The binder, a nanobody, covers a surface of its target where strands, helices and loops meet, presenting hydrophobic side chains alongside several lysines. The target is a DUF3850 domain-containing protein from an unclassified Cornellvirus. All structures here are predicted, and changes in binding are judged by a computed score for the interface, without laboratory measurement.

Target sequence: MQMTRELKIYPEYFYGVVTGVKKAELRRTDDRTFNTGDLLVLHECTDGKYTGQQIAARITDVSDVTQFVGKPMALLSFELCD

Starting nanobody: EVQLVESGGGLVQPGGSLRLSCAASGRTDNIVLAGWFRQAPGKGRELVASINWEPPFQYYPDSVEGRFTISRDNAKRMVYLQMNSLRAEDTAVYYCAALDLERPKGAELYWGQGTQVTVSS

Predicted complex (target, then binder):
Amino acid sequence: MQMTRELKIYPEYFYGVVTGVKKAELRRTDDRTFNTGDLLVLHECTDGKYTGQQIAARITDVSDVTQFVGKPMALLSFELCD
Amino acid sequence: EVQLVESGGGLVQPGGSLRLSCAASGRTDNIVLAGWFRQAPGKGRELVASINWEPPFQYYPDSVEGRFTISRDNAKRMVYLQMNSLRAEDTAVYYCAALDLERPKGAELYWGQGTQVTVSS
């Protein structure tokens, strides 16, 4: 049961993902779950507008960090899709 | 591995200030999130501040918001906690924690050994 998750990301962090420097993303989990093997489609977005750029990554690990950040949150480790 | 060492704890009067430091060593290039926790005698360990690397943001519970400030210095591999307007109820052992990405397993959580803060007249 693998899902596709569509997420928005600011341009400066999108660049980090594209270059391979940014390998994890912190996301709220109060309204959804993330699982290892899920596909992330990260849409570059600024000021409420999509830039038209996107990138796909595969979740390789999900760490529940709720106790660490004080609200429902997961640290999503990922690798870019070829 | 990441090693974390806290310093800066001590005895302070109510209303006083302290700055705690957390020095990170070892493989620190992949730290993505750090925080400070405290544990008073007979109580559980509770979060008092956290800081995310990218995007940068901080979180504080209501009990310390406006009094405590977390910050970091990547060049020095340091995380700091500025504690102002200290109260007796802030007395605790304070622990630094960090989440580090560790391939292939994903994130790994590391803890320091703790530093005592005592707020007393």

Residues are numbered sequentially along each chain, with no antibody numbering scheme. At the start, the target's helical Phe68 is surrounded by binder residues Leu33 of CDR1, Phe37 and Leu47 of the framework, and Ala97 and Leu99 of CDR3. CDR2 lies against target Tyr13, Lys22, Leu26, Val69 and Gly70, while CDR3 also reaches target Lys23 and Ala24. Each design is made from the best design so far and compared with it.

Leu99Ile, in CDR3, is predicted to be beneficial. Both isomers rest against target Phe68, but isoleucine branches closer to the backbone, which may seat the binder differently. Binder Leu33 trades target Val69 for Val65, binder Tyr59 trades Gly70 for Leu26, and binder Phe37 reaches Gln67. Ile99 is carried forward.

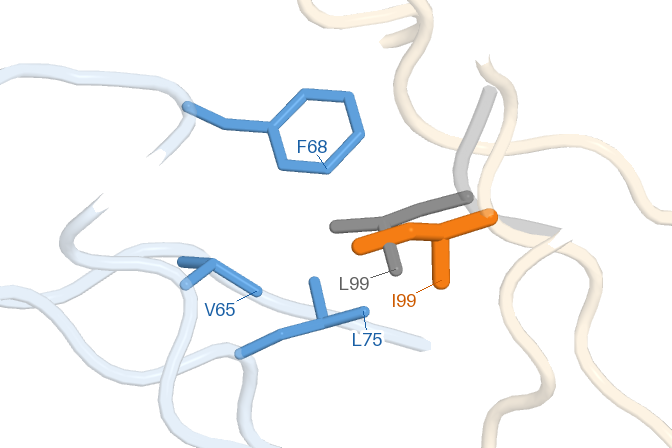
Leu99Ile, with the old side chain in gray, the new one in orange, and target Val65, Phe68 and Leu75 in blue. In every panel, a dashed line is a polar contact in that particular model; the discussion ignores those that don't recur across predictions.

The CDR2 pair Glu54Asp and Pro55Ser is inferior by the score and is dropped. The shorter aspartate forms a salt bridge with target Lys22, but gives up glutamate's backbone hydrogen bond to that residue and its contact with target Tyr13. Serine meets Tyr13 as proline does. This design cannot show which substitution is responsible.

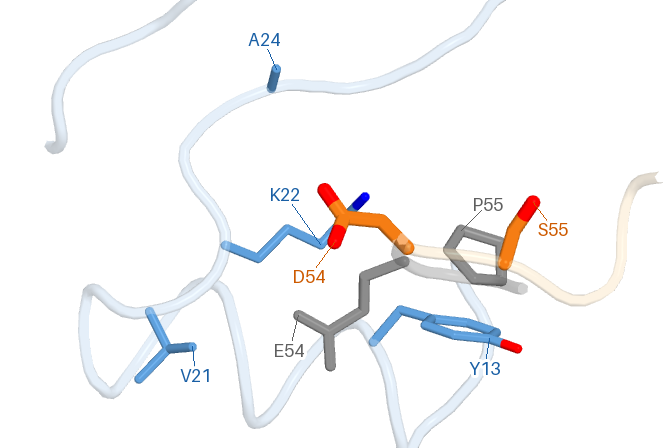
Glu54Asp and Pro55Ser beside target Tyr13, Val21, Lys22 and Ala24.

Arg103Ser, in CDR3, is predicted to be deleterious. Arginine only grazes target Lys23, Phe78 and Glu79, yet with serine the binder cannot be placed reliably. Such faint contacts do not explain the result, and Arg103 stays.

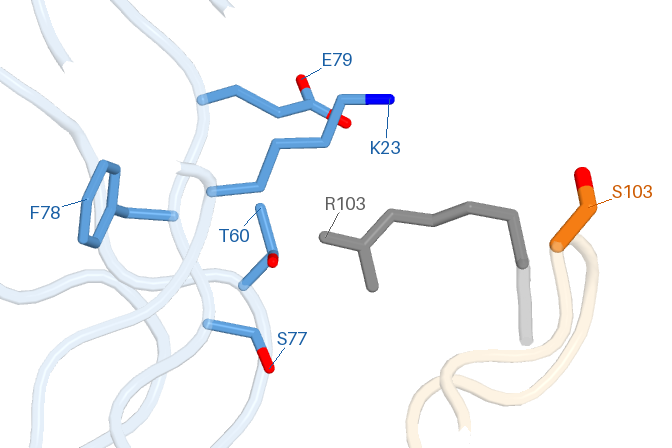
Arg103Ser laid onto the earlier design's pose, near target Lys23, Phe78 and Glu79.

Combining Ser50Trp in CDR2 with Arg103Lys in CDR3 gives a design far inferior by the score. Ser50 sits against target Phe68 and hydrogen-bonds to its backbone, so there may be little room for an indole ring. The new binding geometry is uncertain, however, and the lysine could also contribute. Neither is kept.

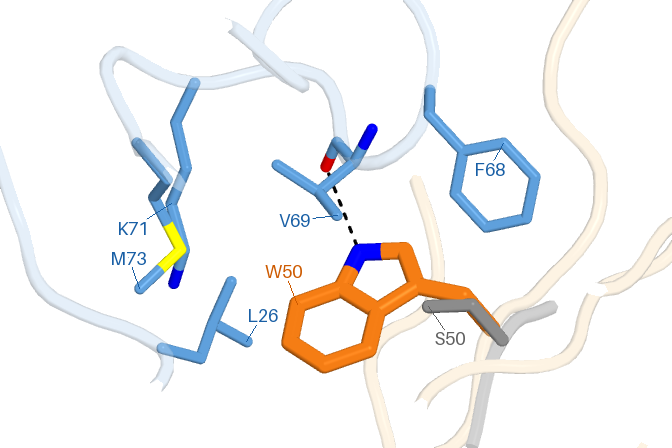
Ser50Trp among target Leu26, Phe68, Val69, Lys71 and Met73.

For Ala107Tyr, in CDR3, the prediction is strongly deleterious, and alanine is retained. Ala107 makes a backbone hydrogen bond to target Asp61, whereas the tyrosine design has no dependable placement. A large ring may be incompatible with the loop's close approach to the target.

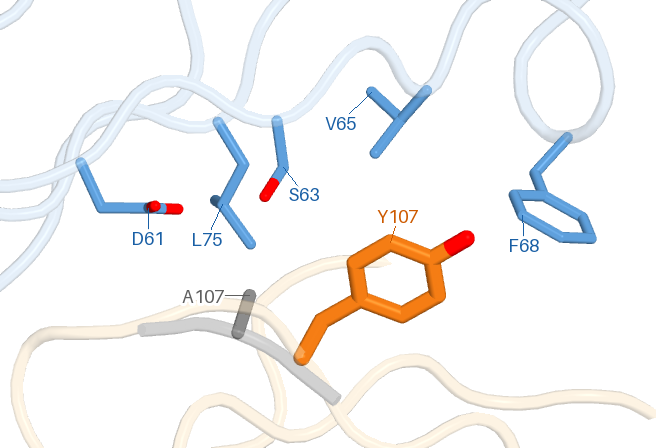
Ala107Tyr with target Asp61, Ser63, Val65 and Phe68.

Pro55Gly, in CDR2, is superior by the score and joins Ile99 in the best design so far. Proline leans on target Tyr13, which glycine hardly reaches, and binder Glu54 also loses that contact. Among other shifts, though, binder Pro56 gains target Tyr10, and binder Leu33 and Phe57 gain target Val69. A more flexible backbone plausibly lets the neighbouring side chains settle onto the hydrophobic surface.

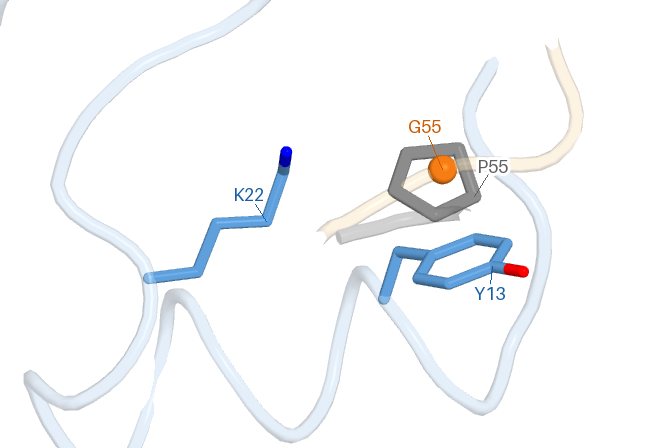
Pro55Gly next to target Tyr13 and Lys22.

Asn52Arg, also in CDR2, is predicted to be highly deleterious and is discarded. Arginine keeps asparagine's contact with target Leu26 and adds a salt bridge to target Glu25. Meanwhile binder Glu54 loses both its hydrogen bond and its packing with target Lys22, and binder Pro56 leaves Tyr10. Accommodating the long side chain appears to cost the loop more than the charge pair returns.

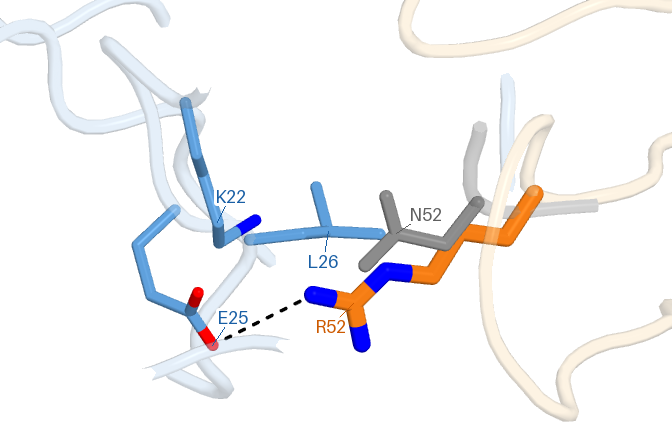
Asn52Arg with target Lys22, Glu25 and Leu26.

With Ser50Arg in CDR2 and Leu101Lys in CDR3, the design is greatly inferior by the score, and both are set aside. Serine touches target Phe68 and leucine touches target Lys23; their replacements cannot be located with confidence. Crowding at position 50 and repulsion between the lysines are both possible causes.

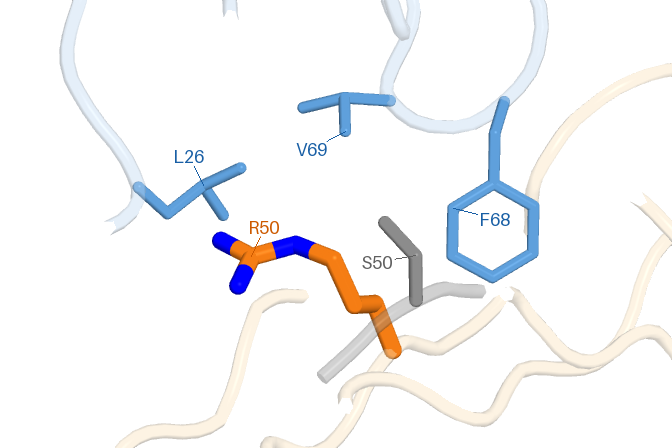
Ser50Arg near target Leu26, Phe68 and Val69.

The CDR3 substitution Leu109Val is predicted to be beneficial and is adopted. Valine lies against target Phe68 just as leucine does, and no other contact changes. The smaller side chain may fit the ring more comfortably, but the contacts themselves offer no explanation.

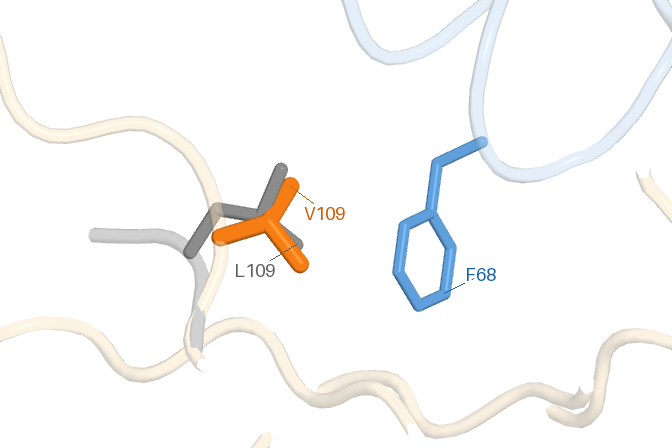
Leu109Val beside target Phe68.

Leu33Ile in CDR1 together with Glu54Asp in CDR2 is predicted to be neutral, so the best design so far stands. Isoleucine meets the same target residues as leucine: Leu26, Val65, Phe68 and Val69. This time aspartate keeps the backbone hydrogen bond to target Lys22 while adding the salt bridge. Binder Ser50 leaves target Phe68 and hydrogen-bonds to the backbone of Val69.

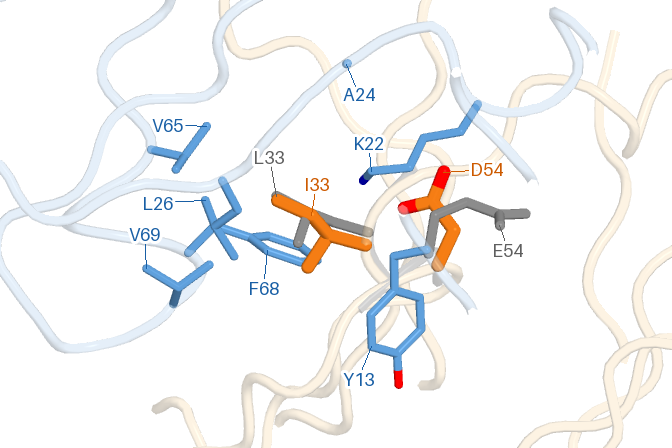
Leu33Ile and Glu54Asp with target Lys22, Leu26, Val65, Phe68 and Val69.

On its own, Leu33Ile is inferior by the score, and leucine stays. Its partners are again unchanged, although binder Ser50 loses target Phe68 and binder Ile99 gains target Val65. Side-chain shape therefore seems to matter here. Comparison with the preceding design also suggests that Asp54 offsets the cost of Ile33, perhaps through its salt bridge.

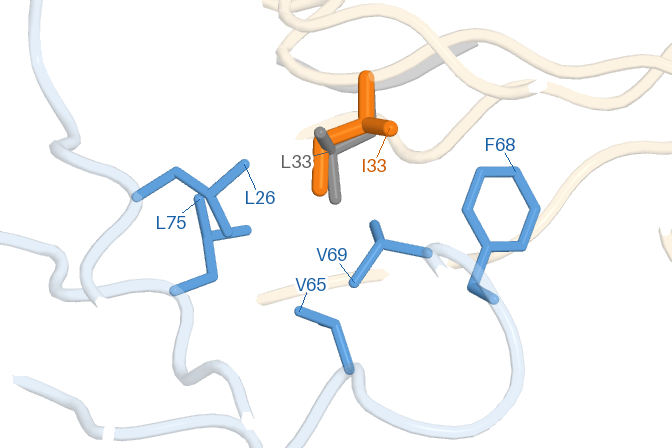
Leu33Ile among target Leu26, Val65, Phe68, Val69 and Leu75.

Leu33Phe, at the same CDR1 position, is predicted to be severely deleterious and is not retained. Leucine spans from target Leu26 on a strand to Phe68 and Val69 on a helix, whereas phenylalanine leaves the binder's position unresolved. The rigid ring is probably too large for that space.

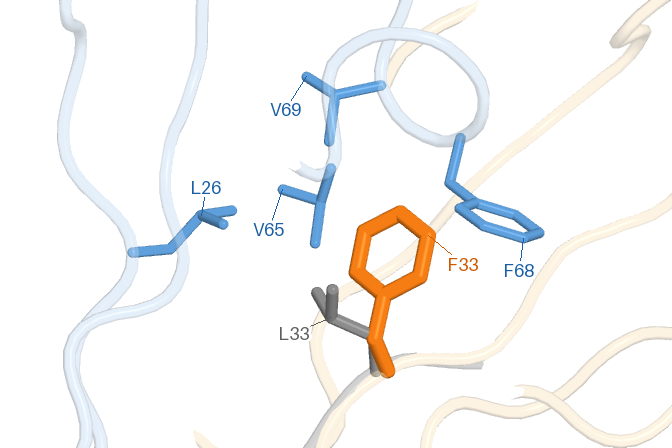
Leu33Phe with target Leu26, Val65, Phe68 and Val69.

In CDR3, Leu101Ile leaves the score essentially unchanged, and leucine is kept. Leucine contacts target Lys23 and Ala24, and isoleucine only Lys23. This site appears more tolerant of altered branching than position 33.

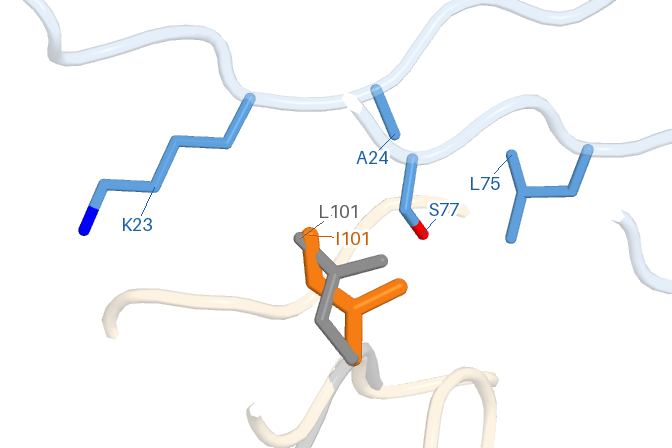
Leu101Ile near target Lys23, Ala24, Leu75 and Ser77.

Ile99Pro, also in CDR3, makes the design far inferior by the score. Proline still touches target Phe68, but binder Leu47 and Ser50 come away from that ring, and binder Leu101 exchanges target Lys23 for Leu75. Proline restricts the backbone and lacks an amide hydrogen, so it may distort the base of the loop. Ile99 remains.

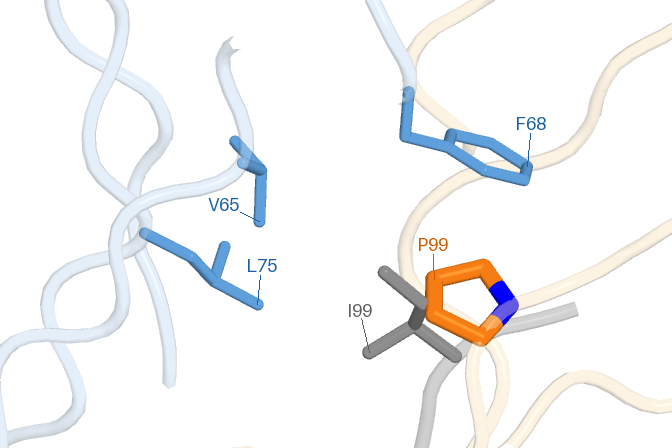
Ile99Pro with target Val65, Phe68 and Leu75.

Gly106Val and Ala107Ser, adjacent in CDR3, are jointly predicted to be beneficial, and both are carried forward. Beforehand, neither position holds a steady contact with the target. Val106 now lies against target Val65, while Ser107 still has no consistent partner. Binder Pro104 gains a backbone hydrogen bond to target Ser63. Binder Ser50 moves from target Phe68 to Val69 and bonds to its backbone, as binder Leu47 loses Val69. The new hydrophobic contact is a plausible cause, but neither substitution is tested alone.

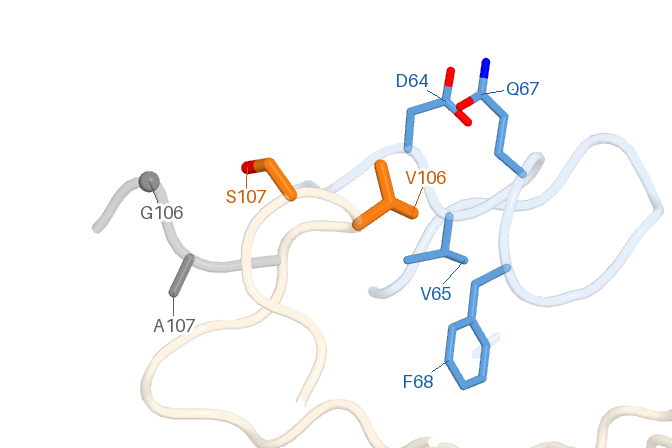
Gly106Val and Ala107Ser, with the old binder laid onto the new pose, near target Asp64, Val65, Gln67 and Phe68.

Pairing Leu33Val in CDR1 with Ser50Asn in CDR2 has a strongly deleterious predicted effect, and neither is kept. Leu33 and Ser50 both touch target Val69, and without them no reliable arrangement of the complex emerges. Valine may be too short to span leucine's hydrophobic patch, or asparagine too large to reproduce serine's hydrogen bond.

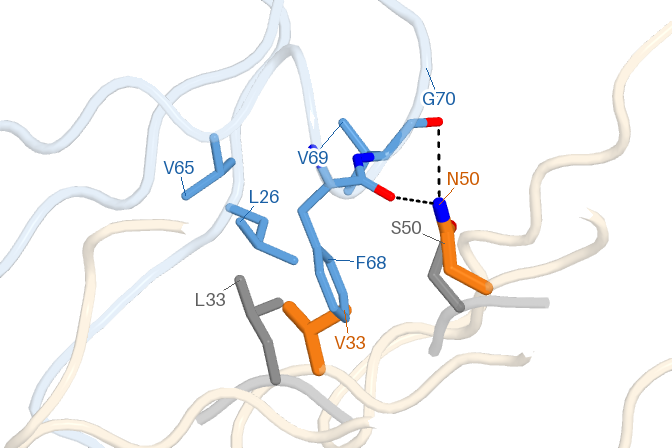
Leu33Val and Ser50Asn among target Leu26, Val65, Phe68, Val69 and Gly70.

The design with Pro56Asp and Phe57Leu in CDR2 is inferior by a wide margin in the score and is dropped. Proline rests on target Tyr10 and Tyr13, whereas aspartate only brushes Tyr13. Phenylalanine covers target Leu26, Val69, Lys71 and Met73, whereas leucine holds no lasting contact. Binder Asn52 also loses target Leu26. The loss of so much nonpolar packing probably explains the result, though each substitution's share is unknown.

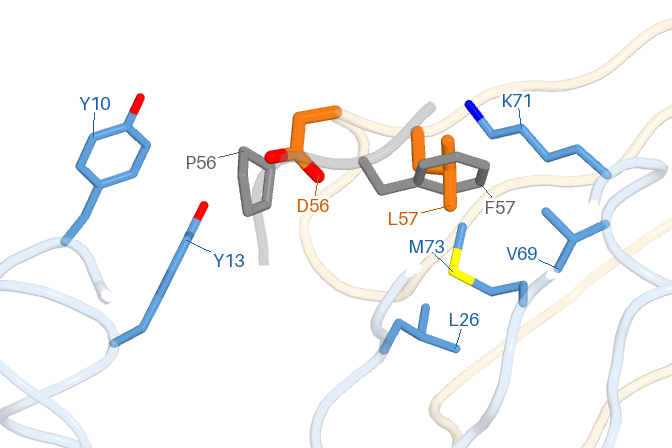
Pro56Asp and Phe57Leu with target Tyr10, Tyr13, Leu26, Val69, Lys71 and Met73.

The best design overall carries Pro55Gly, Leu99Ile, Gly106Val, Ala107Ser and Leu109Val. It is far superior to the starting nanobody by the score, and its interface is predicted with confidence.

Final nanobody: EVQLVESGGGLVQPGGSLRLSCAASGRTDNIVLAGWFRQAPGKGRELVASINWEGPFQYYPDSVEGRFTISRDNAKRMVYLQMNSLRAEDTAVYYCAAIDLERPKVSEVYWGQGTQVTVSS

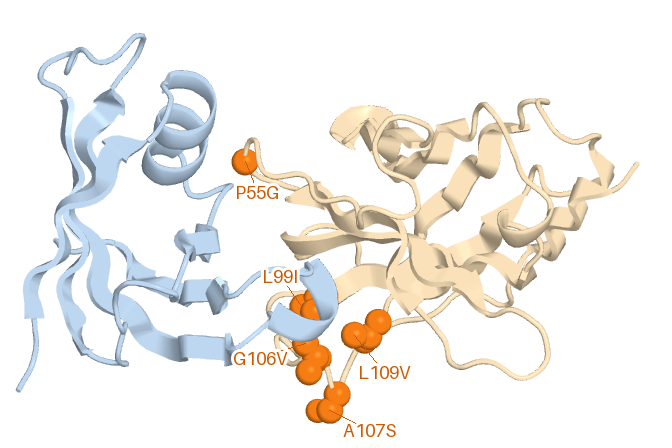
The whole final complex, with the target in pale blue, the binder in pale orange and the side chains that differ from the start as orange spheres.

The predictions favor a binder that encloses target Phe68 in closely fitted hydrophobic side chains, here Leu33, Phe37, Leu47, Ala97, Ile99 and Val109. Leucine is preferred at 33 over isoleucine or phenylalanine, isoleucine at 99 over leucine or proline, and valine at 109 over leucine. Beside this cluster, a small serine at 50 reaches the backbone of target Val69. Every design that enlarges it fares much worse, though each also carries a second substitution.

In CDR2, the favored arrangement is a flexible Gly55 followed by Pro56 on target Tyr10 and Tyr13 and an aromatic Phe57 over target Leu26, Val69, Lys71 and Met73. Either acidic residue appears acceptable at 54 when the backbone hydrogen bond to target Lys22 survives. In CDR3, the predictions favor Val106 against target Val65 in combination with Ser107, accept leucine or isoleucine at 101, and prefer arginine to serine at 103. They argue against bulky rings at 33 and 107, proline at 99, replacing Pro56 and Phe57 together with aspartate and leucine, and gaining a salt bridge at the expense of CDR2's existing hydrogen bond and packing.